# Substitutions in a minibinder against a Fic family toxin

The target is the toxin component of a Fic family toxin-antitoxin system, or possibly one domain of it.

Target sequence: MSPIVYVDPGWLLAIQEEVAPRNIAIADWAALHWTGSAHRYEQIAGQPYYEDAASRAATFLHHALVMRPFEDYNLVVGYAAADAYLQMSGHTVTAKPDALWSLAGAVRAGEEDLRGVARALRSWTS

Starting minibinder, 89 residues: MTIKEIKEEFKESLEIMKKVPLKYDSTAEQYKIIALFFFIKDILEAVDKNPKFSEEELRRIAELIQKNLKRYKMTLESLREFLKEMAKQ

Predicted starting complex, target first:
Amino acid sequence: MSPIVYVDPGWLLAIQEEVAPRNIAIADWAALHWTGSAHRYEQIAGQPYYEDAASRAATFLHHALVMRPFEDYNLVVGYAAADAYLQMSGHTVTAKPDALWSLAGAVRAGEEDLRGVARALRSWTS
Amino acid sequence: MTIKEIKEEFKESLEIMKKVPLKYDSTAEQYKIIALFFFIKDILEAVDKNPKFSEEELRRIAELIQKNLKRYKMTLESLREFLKEMAKQ
């Protein structure tokens, strides 16, 4: 079984600095902390919560969209983080821009949840 | 509030959180409550792991926690009560 990749909120900040077109202020520090940390909490009440790397990667994209740690570009940063996390976990991800846009809209509307984001990431992963 | 008082008041929330189901379809408000909880939890753990924080540093950390609670219009008590409600689901 491949080792689990663990990252942190500082790594998420570094992703934002690399992919955002300008300096984007942090809007919510607790949201930033959780978006960068949620994947580390693999067991809830003693039960495994994340089943694979896509499930963990989904937390970066989903939580950035829902909680908005940055004042802007949360979709771009969230996807870049999920992509980077999956690459570090040994996977290649290729999302078409309009599919990513549609997913983001569904998440923001409350029509798609964390498991749906994980399924989308899996469908884009090779 | 001092860091010691925050730790004492946060103890019950730590136990309650063990019983909160982390649902895949949680609302944005519920995710923000979870985020605030873990922000505080991890700060308190970092303080516990580093006994060399000065009194001034501990005061500033306590102020940081209170500032983030205020940003969410919460107290340690209201956070605990929200977690209790989430745990009953």

The binder's helix 2 lies across a largely hydrophobic and aromatic target surface that includes Ala30, His33, Trp34, Tyr41 and Met67. The preceding binder loop reaches target Ile44, Tyr49, Leu114 and Arg115, while helix 3 meets target Ala27 and Asp28.

All structures and outcomes here are computed predictions, and real binding may differ. Each variant is made from and compared with the working design, the best one so far.

## 1. A28T, L36Q and F38K

Problem: In helix 2, Ala28 grazes target Val66, Leu36 grazes target Ala30, and Phe38 rests against target Trp34 and Tyr41. What happens when all three become more polar?

Solution: The variant is a far poorer predicted binder, with no reliable placement on the target, and is dropped. Polar groups may be costly to bury here, but no single substitution can be blamed.

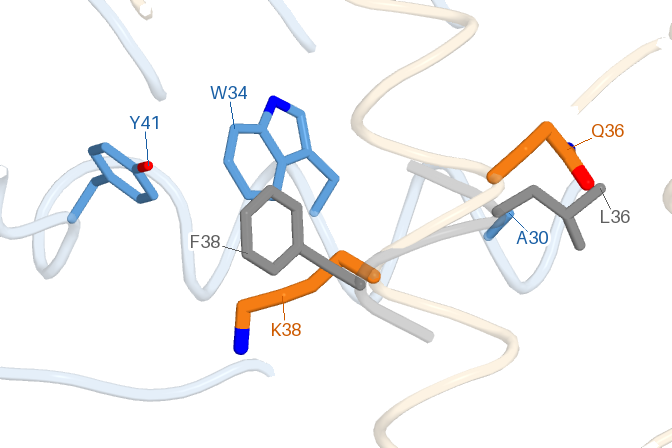
F38K and L36Q near target Ala30, Trp34 and Tyr41, with old side chains gray, new ones orange and target residues blue. Each close-up shows one of several predicted models, with close polar atoms joined by dashes; the text follows the consensus of the predictions, so the two can differ.

## 2. Y24F

Problem: The binder's loop residue Tyr24 touches target Tyr49, Leu114 and Arg115, and hydrogen bonds to the backbones of the first two. Does its hydroxyl matter?

Solution: Predicted binding is about the same, so Tyr24 stays. Phenylalanine loses the bond to target Tyr49, keeps the other contacts and adds target Tyr50, while binder Leu22 leaves target Ile44. The hydroxyl appears dispensable.

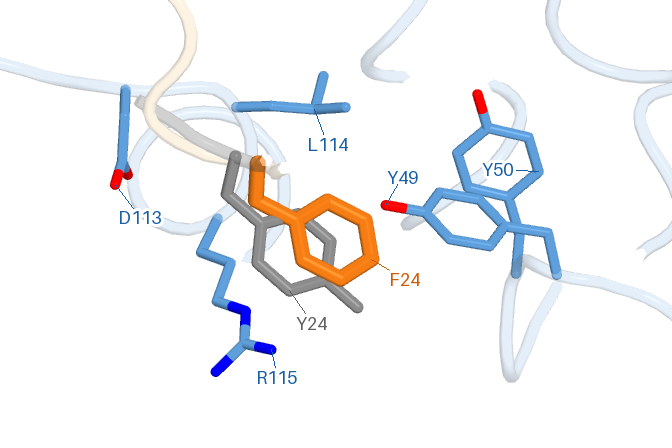
Y24F among target Tyr49, Tyr50, Leu114 and Arg115.

## 3. F39L

Problem: Phe39 in helix 2 sits against target Ala30 and His33. How does the smaller leucine fare?

Solution: It gives a better predicted binder, and F39L enters the working design. Leu39 touches the same residues, and binder Asp25 gains contact with target Asp113. Leucine may fit this spot more easily than a rigid ring, letting the binder settle differently.

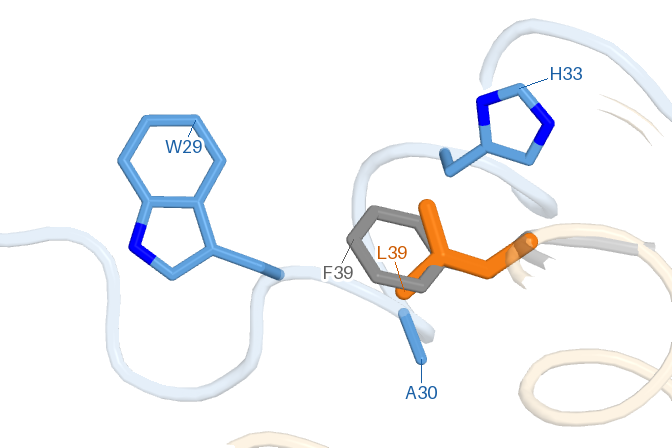
F39L beside target Trp29, Ala30 and His33.

## 4. R71F

Problem: Arg71 in helix 3 contacts target Asp28 and hydrogen bonds to the backbone of target Ala27. What does an uncharged ring do here?

Solution: This variant is a better predicted binder and becomes the working design. Phe71 gives up the hydrogen bond but stays against target Asp28, and binder Tyr72 now reaches target Ala30. Arginine's bond may not have repaid the cost of immobilizing a long, well-solvated side chain.

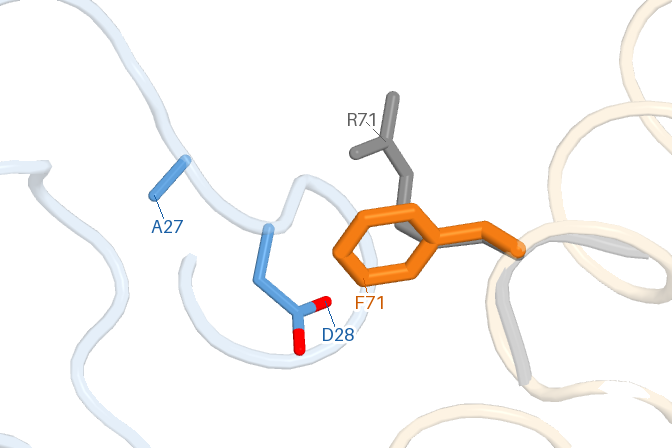
R71F next to target Ala27 and Asp28.

## 5. A28L, F71L and Y72L

Problem: Binder Ala28 brushes target Val66. In helix 3, Phe71 and Tyr72 lean on target Asp28, with Tyr72 also hydrogen bonding to it and touching target Ala30. What if all three become leucine?

Solution: A far poorer predicted binder results, with no dependable bound arrangement, and it is discarded. Leucine cannot make tyrosine's hydrogen bond and may crowd position 28, though these effects cannot be separated.

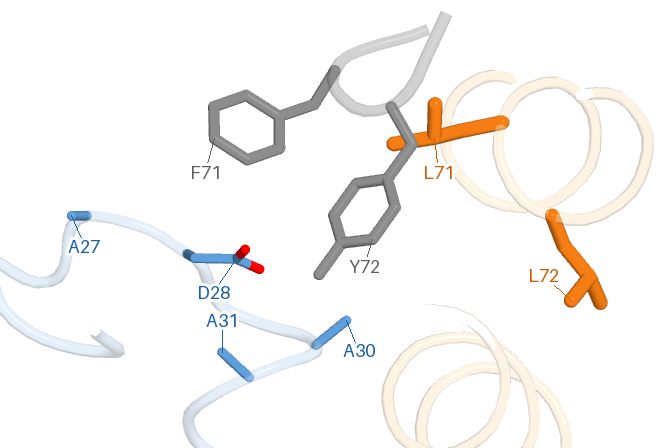
Y72L and F71L, overlaid on the earlier design's pose, near target Ala27, Asp28 and Ala30.

## 6. Y24P, K49N and L64F

Problem: Binder Tyr24 lies against target Tyr49 and Arg115 and bonds to the backbones of target Tyr49 and Leu114. Lys49 in helix 2 and Leu64 in helix 3 make no lasting target contact. How does changing them together turn out?

Solution: The combination is a better predicted binder, and all three substitutions carry forward. Pro24 loses target Tyr49 but retains the backbone bond to target Leu114 and the contact with target Arg115. Phe64 reaches target Trp29, while Asn49 stays off the interface. New aromatic packing or a stiffer loop could explain the gain, but neither is isolated.

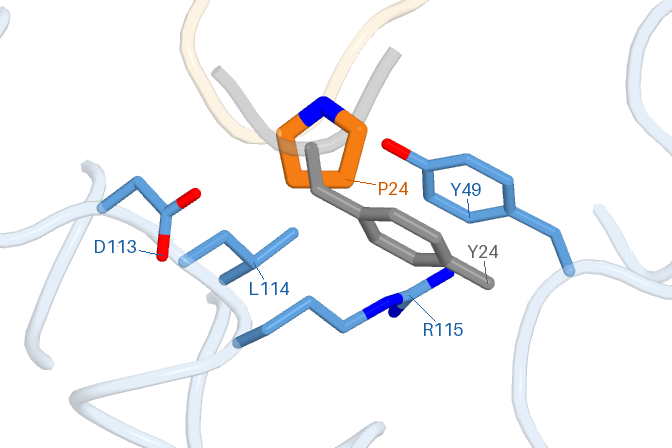
Y24P with target Tyr49, Asp113, Leu114 and Arg115.

## 7. Y72V

Problem: Tyr72 in helix 3 covers target Asp28 and Ala30 and hydrogen bonds to the aspartate. What follows from putting valine there?

Solution: Valine makes a poorer predicted binder, so Tyr72 remains. Val72 has no persistent target contact, probably because it is too short and has no polar group to offer the carboxylate.

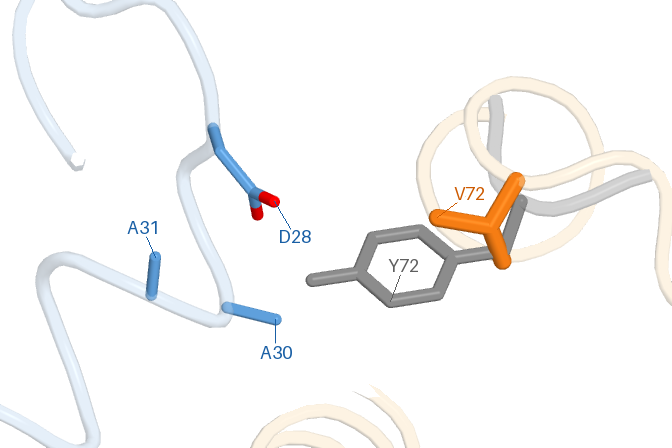
Y72V near target Asp28, Ala30 and Ala31.

## 8. F71A

Problem: Phe71 in helix 3 rests on target Asp28. What happens when it is trimmed to alanine?

Solution: The variant is a comparable predicted binder, and Phe71 is kept. Ala71 no longer holds contact with the target. This suggests that the gain from R71F owes more to removing arginine than to adding a ring.

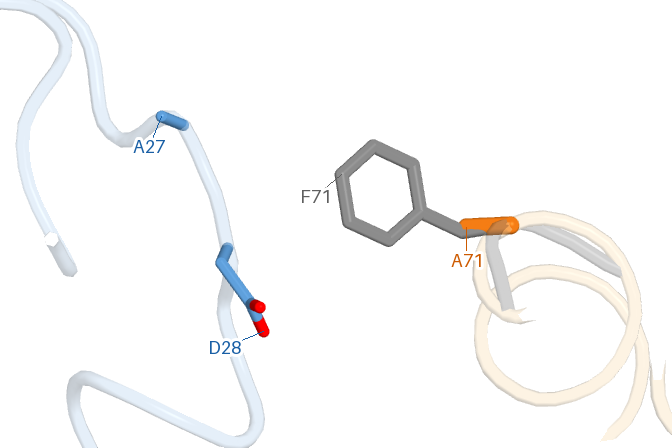
F71A beside target Ala27 and Asp28.

## 9. L36D, L39M and F64A

Problem: Binder Leu36 now sits against target Ala30, Leu39 against target Ala30 and His33, and Phe64 against target Trp29. What do aspartate, methionine and alanine do in their places?

Solution: Together they make a far poorer predicted binder and are set aside. Met39 keeps leucine's partners and adds target Trp29, but Asp36 only skims target Ala30 and Ala64 loses contact. A charge beside a nonpolar patch and the missing ring are both plausible causes.

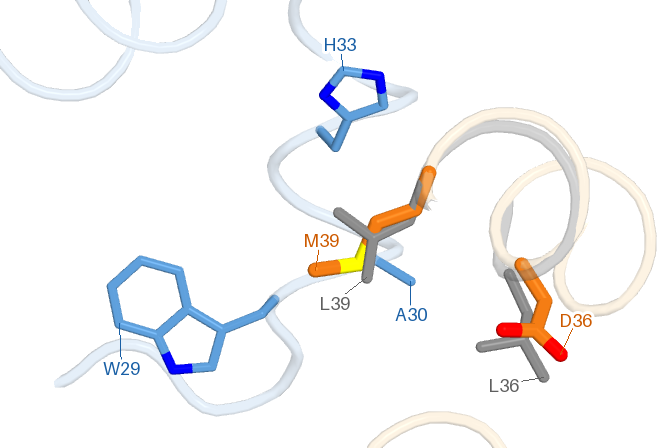
L39M and L36D near target Trp29, Ala30 and His33.

## 10. L22V

Problem: Leu22 in the binder loop touches target Ile44, and its backbone hydrogen bonds to target Tyr49. Does a shorter side chain change anything?

Solution: Predicted binding is essentially unchanged, and Leu22 stays. Val22 preserves both interactions, so a smaller hydrophobic residue seems sufficient.

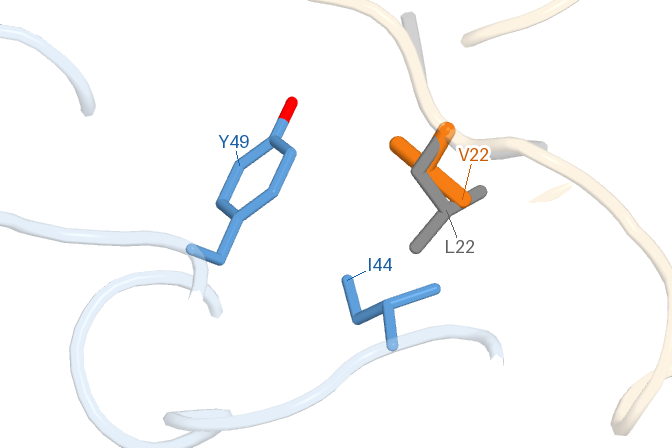
L22V with target Ile44 and Tyr49.

## 11. P24N, A35L and F38I

Problem: Binder Pro24 meets target Arg115 and shares a backbone bond with target Leu114. In helix 2, Ala35 nestles against target Ala30 and Trp34, and Phe38 against target Trp34 and Tyr41. How does this set of replacements fare?

Solution: The result is a far poorer predicted binder that cannot be placed with confidence, and the working design stands. Leucine may overfill the space that Ala35 occupies, although the other substitutions could contribute.

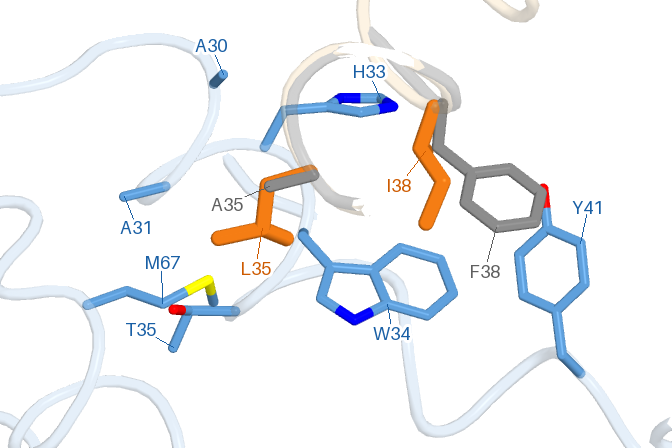
A35L and F38I, overlaid on the earlier design's pose, near target Ala30, Trp34, Tyr41 and Met67.

## 12. N68G

Problem: Asn68 in helix 3 lightly touches target Trp29 and Ala30. What is the effect of removing its side chain?

Solution: With glycine the design is a poorer predicted binder, so Asn68 is retained. Gly68 makes no stable target contact. Since the lost contacts are faint, glycine's tendency to loosen helices may matter more.

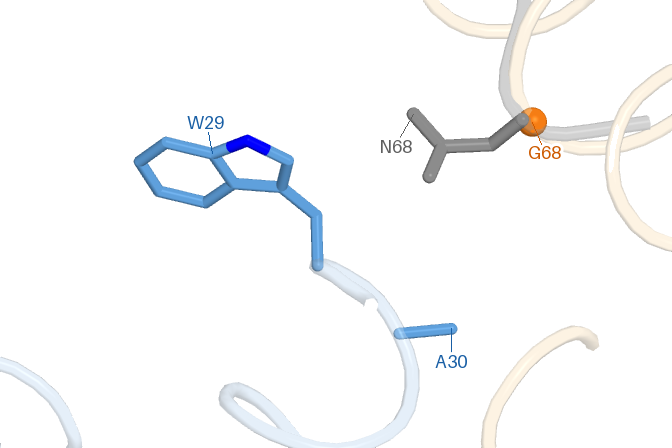
N68G beside target Trp29 and Ala30.

## 13. K23R

Problem: Lys23 in the binder loop just reaches target Tyr49. Does arginine behave differently?

Solution: The variant is neither a better nor a poorer predicted binder and is not adopted. Arg23 carries the same charge and makes the same glancing contact, which probably explains the tie.

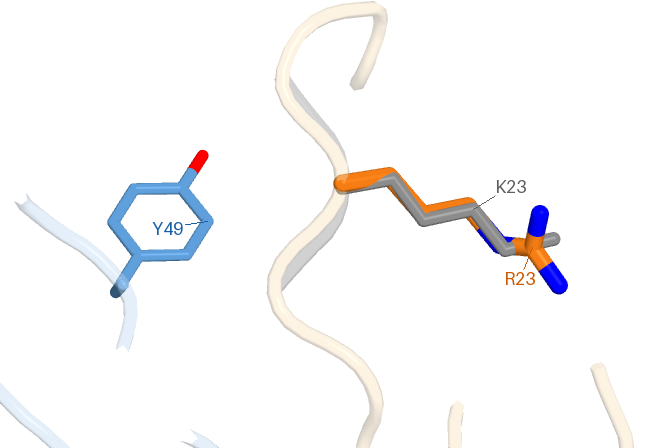
K23R next to target Tyr49.

## 14. A28V, K32Q and F38E

Problem: Along helix 2, Ala28 grazes target Val66, Lys32 lies along target Met67, and Phe38 meets target Trp34 and Tyr41. What comes of replacing all three?

Solution: This is a far poorer predicted binder, lacking a trustworthy bound position, and it is dropped. Valine's weak preference for helices or the shift toward negative charge might be responsible, but there are no reliable contacts to judge by.

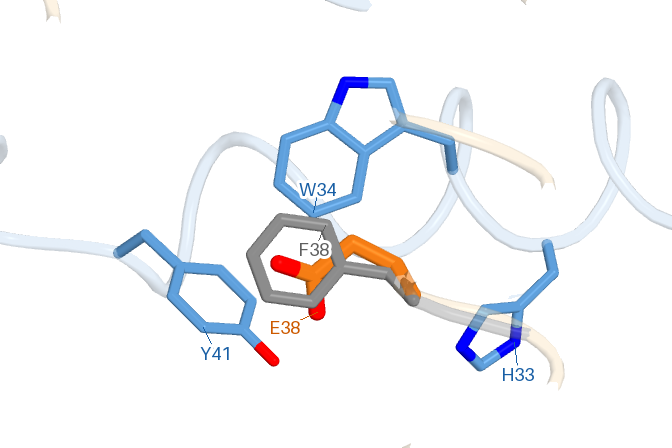
F38E, overlaid on the earlier design's pose, near target His33, Trp34 and Tyr41.

## 15. D25F

Problem: Asp25 in the binder loop touches another acidic residue, target Asp113. How does phenylalanine compare?

Solution: Phenylalanine yields a far poorer predicted binder, so Asp25 stays. Phe25 finds no steady partner, and binder Pro24 loses its backbone bond to target Leu114. Despite the like charges, aspartate may support the loop shape that this bond requires.

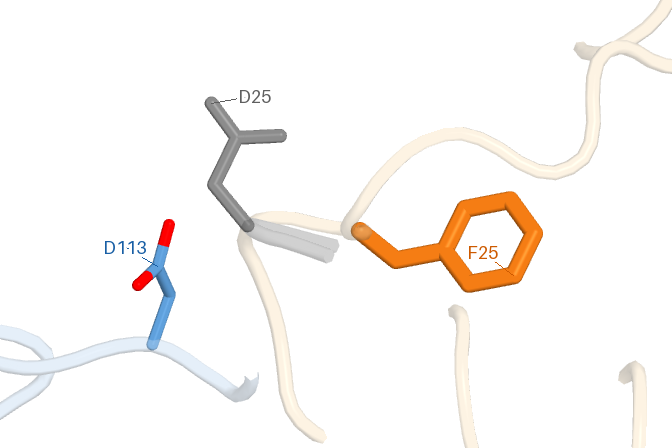
D25F beside target Asp113.

## 16. F38L

Problem: Phe38 in helix 2 lies against target Trp34 and Tyr41. What does leucine do at this position?

Solution: The variant is a poorer predicted binder and is not kept. Leu38 touches target Trp34 but not Tyr41, and binder Ile34 also loses its contact with target Trp34. The branched side chain may disturb packing around the tryptophan.

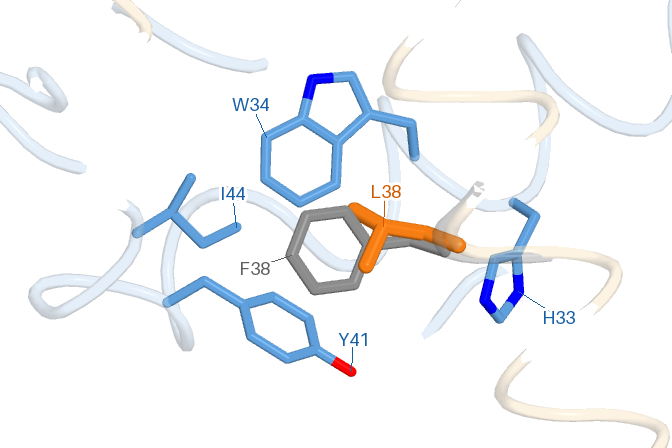
F38L among target His33, Trp34, Tyr41 and Ile44.

## 17. P24D

Problem: Binder Pro24 rests on target Arg115 and bonds through its backbone to target Leu114. What happens with a negative charge here?

Solution: A poorer predicted binder emerges, and Pro24 remains. Asp24 keeps those interactions and adds a salt bridge to target Arg115, hydrogen bonds to target Tyr49 and contact with target Asp113. However, binder Asp25 loses its own contact with that aspartate. Desolvation and the loss of proline's rigidity may outweigh the new bonds.

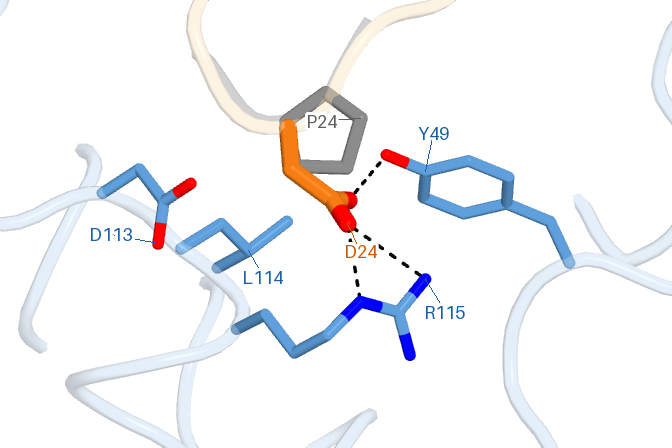
P24D with target Tyr49, Asp113, Leu114 and Arg115.

## 18. L22F

Problem: Binder Leu22 contacts target Ile44 and makes a backbone hydrogen bond to target Tyr49. What does a larger, aromatic side chain bring?

Solution: The two designs are similar predicted binders, so Leu22 stays. Phe22 spreads over target Ile44, Tyr49 and Leu114 but loses the hydrogen bond, and these changes may cancel.

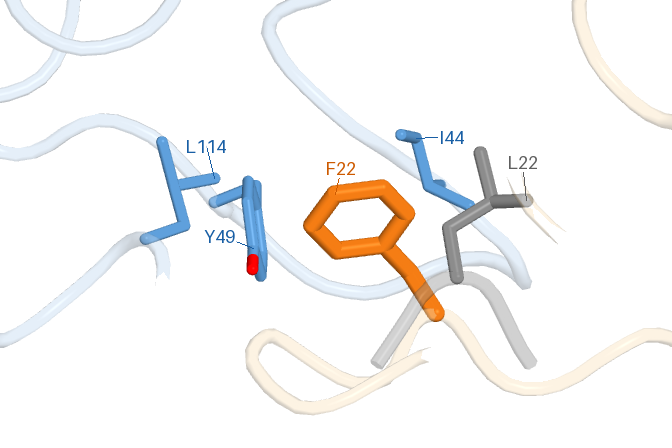
L22F near target Ile44, Tyr49 and Leu114.

## 19. F38E

Problem: Binder Phe38 sits against target Trp34 and Tyr41. How does glutamate fare as the only substitution?

Solution: It gives a roughly equal predicted binder, and Phe38 is kept. Glu38 touches only target Trp34, while binder Leu22 shifts from target Ile44 to target Tyr41. F38E alone therefore seems unable to account for variant 14. Leucine at position 38 also loses target Tyr41, and the contacts do not fully explain why glutamate fares better, though it spares the packing of binder Ile34.

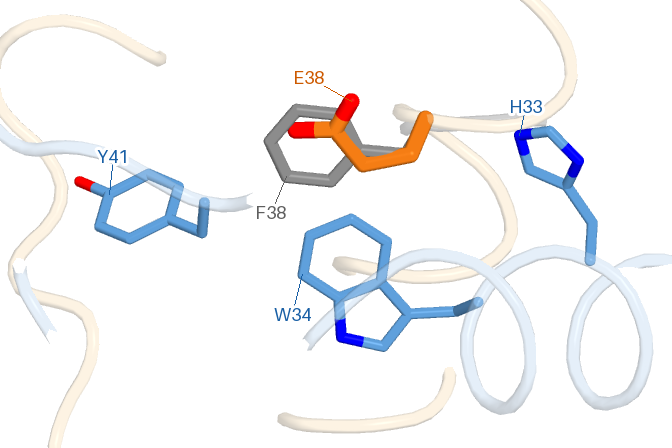
F38E beside target His33, Trp34 and Tyr41.

## What the target wants

The best design carries Y24P, F39L, K49N, L64F and R71F. It is a far better predicted binder than the start, with a confidently modelled interface.

Final sequence: MTIKEIKEEFKESLEIMKKVPLKPDSTAEQYKIIALFFLIKDILEAVDNNPKFSEEELRRIAEFIQKNLKFYKMTLESLREFLKEMAKQ

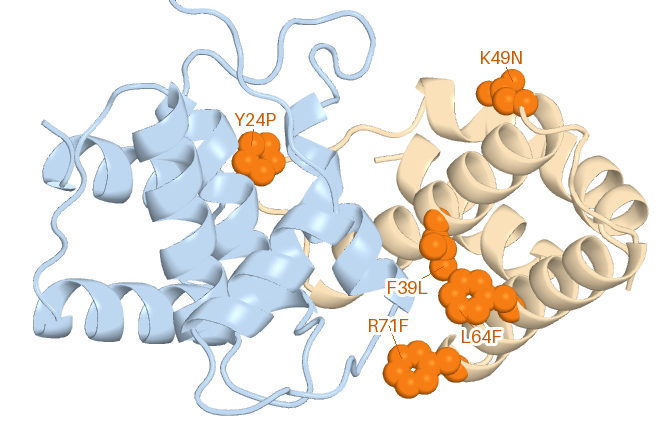
The final complex, with the target pale blue, the binder pale orange and side chains that differ from the start as orange spheres.

Helix 2 carries much of the modelled interface. Around target Ala30, His33 and Trp34, the predictions favor the nonpolar face formed by binder Ile34, Ala35, Leu36, Phe38 and Leu39. Leucine is preferred to phenylalanine at 39, whereas the reverse holds at 38, where glutamate is also tolerated. Binder Tyr31 lies against target His62, His63, Val66 and Met67, and binder Asp42 hydrogen bonds to target His33, though neither is varied.

In helix 3, the predictions favor tyrosine at 72, long enough to bond to target Asp28, and phenylalanine or alanine over arginine at 71. In the loop, they favor Asp25 and an intact backbone bond from position 24 to target Leu114, while position 22 accepts hydrophobic residues of several sizes. Pro24 and Phe64, whose ring meets target Trp29, are supported only as part of a combination.

The predictions argue against phenylalanine at binder position 25, aspartate at 24, glycine at 68 and valine at 72. Larger residues at 28 or 35 and polar ones at 36 also deserve caution, although they appear only alongside other substitutions.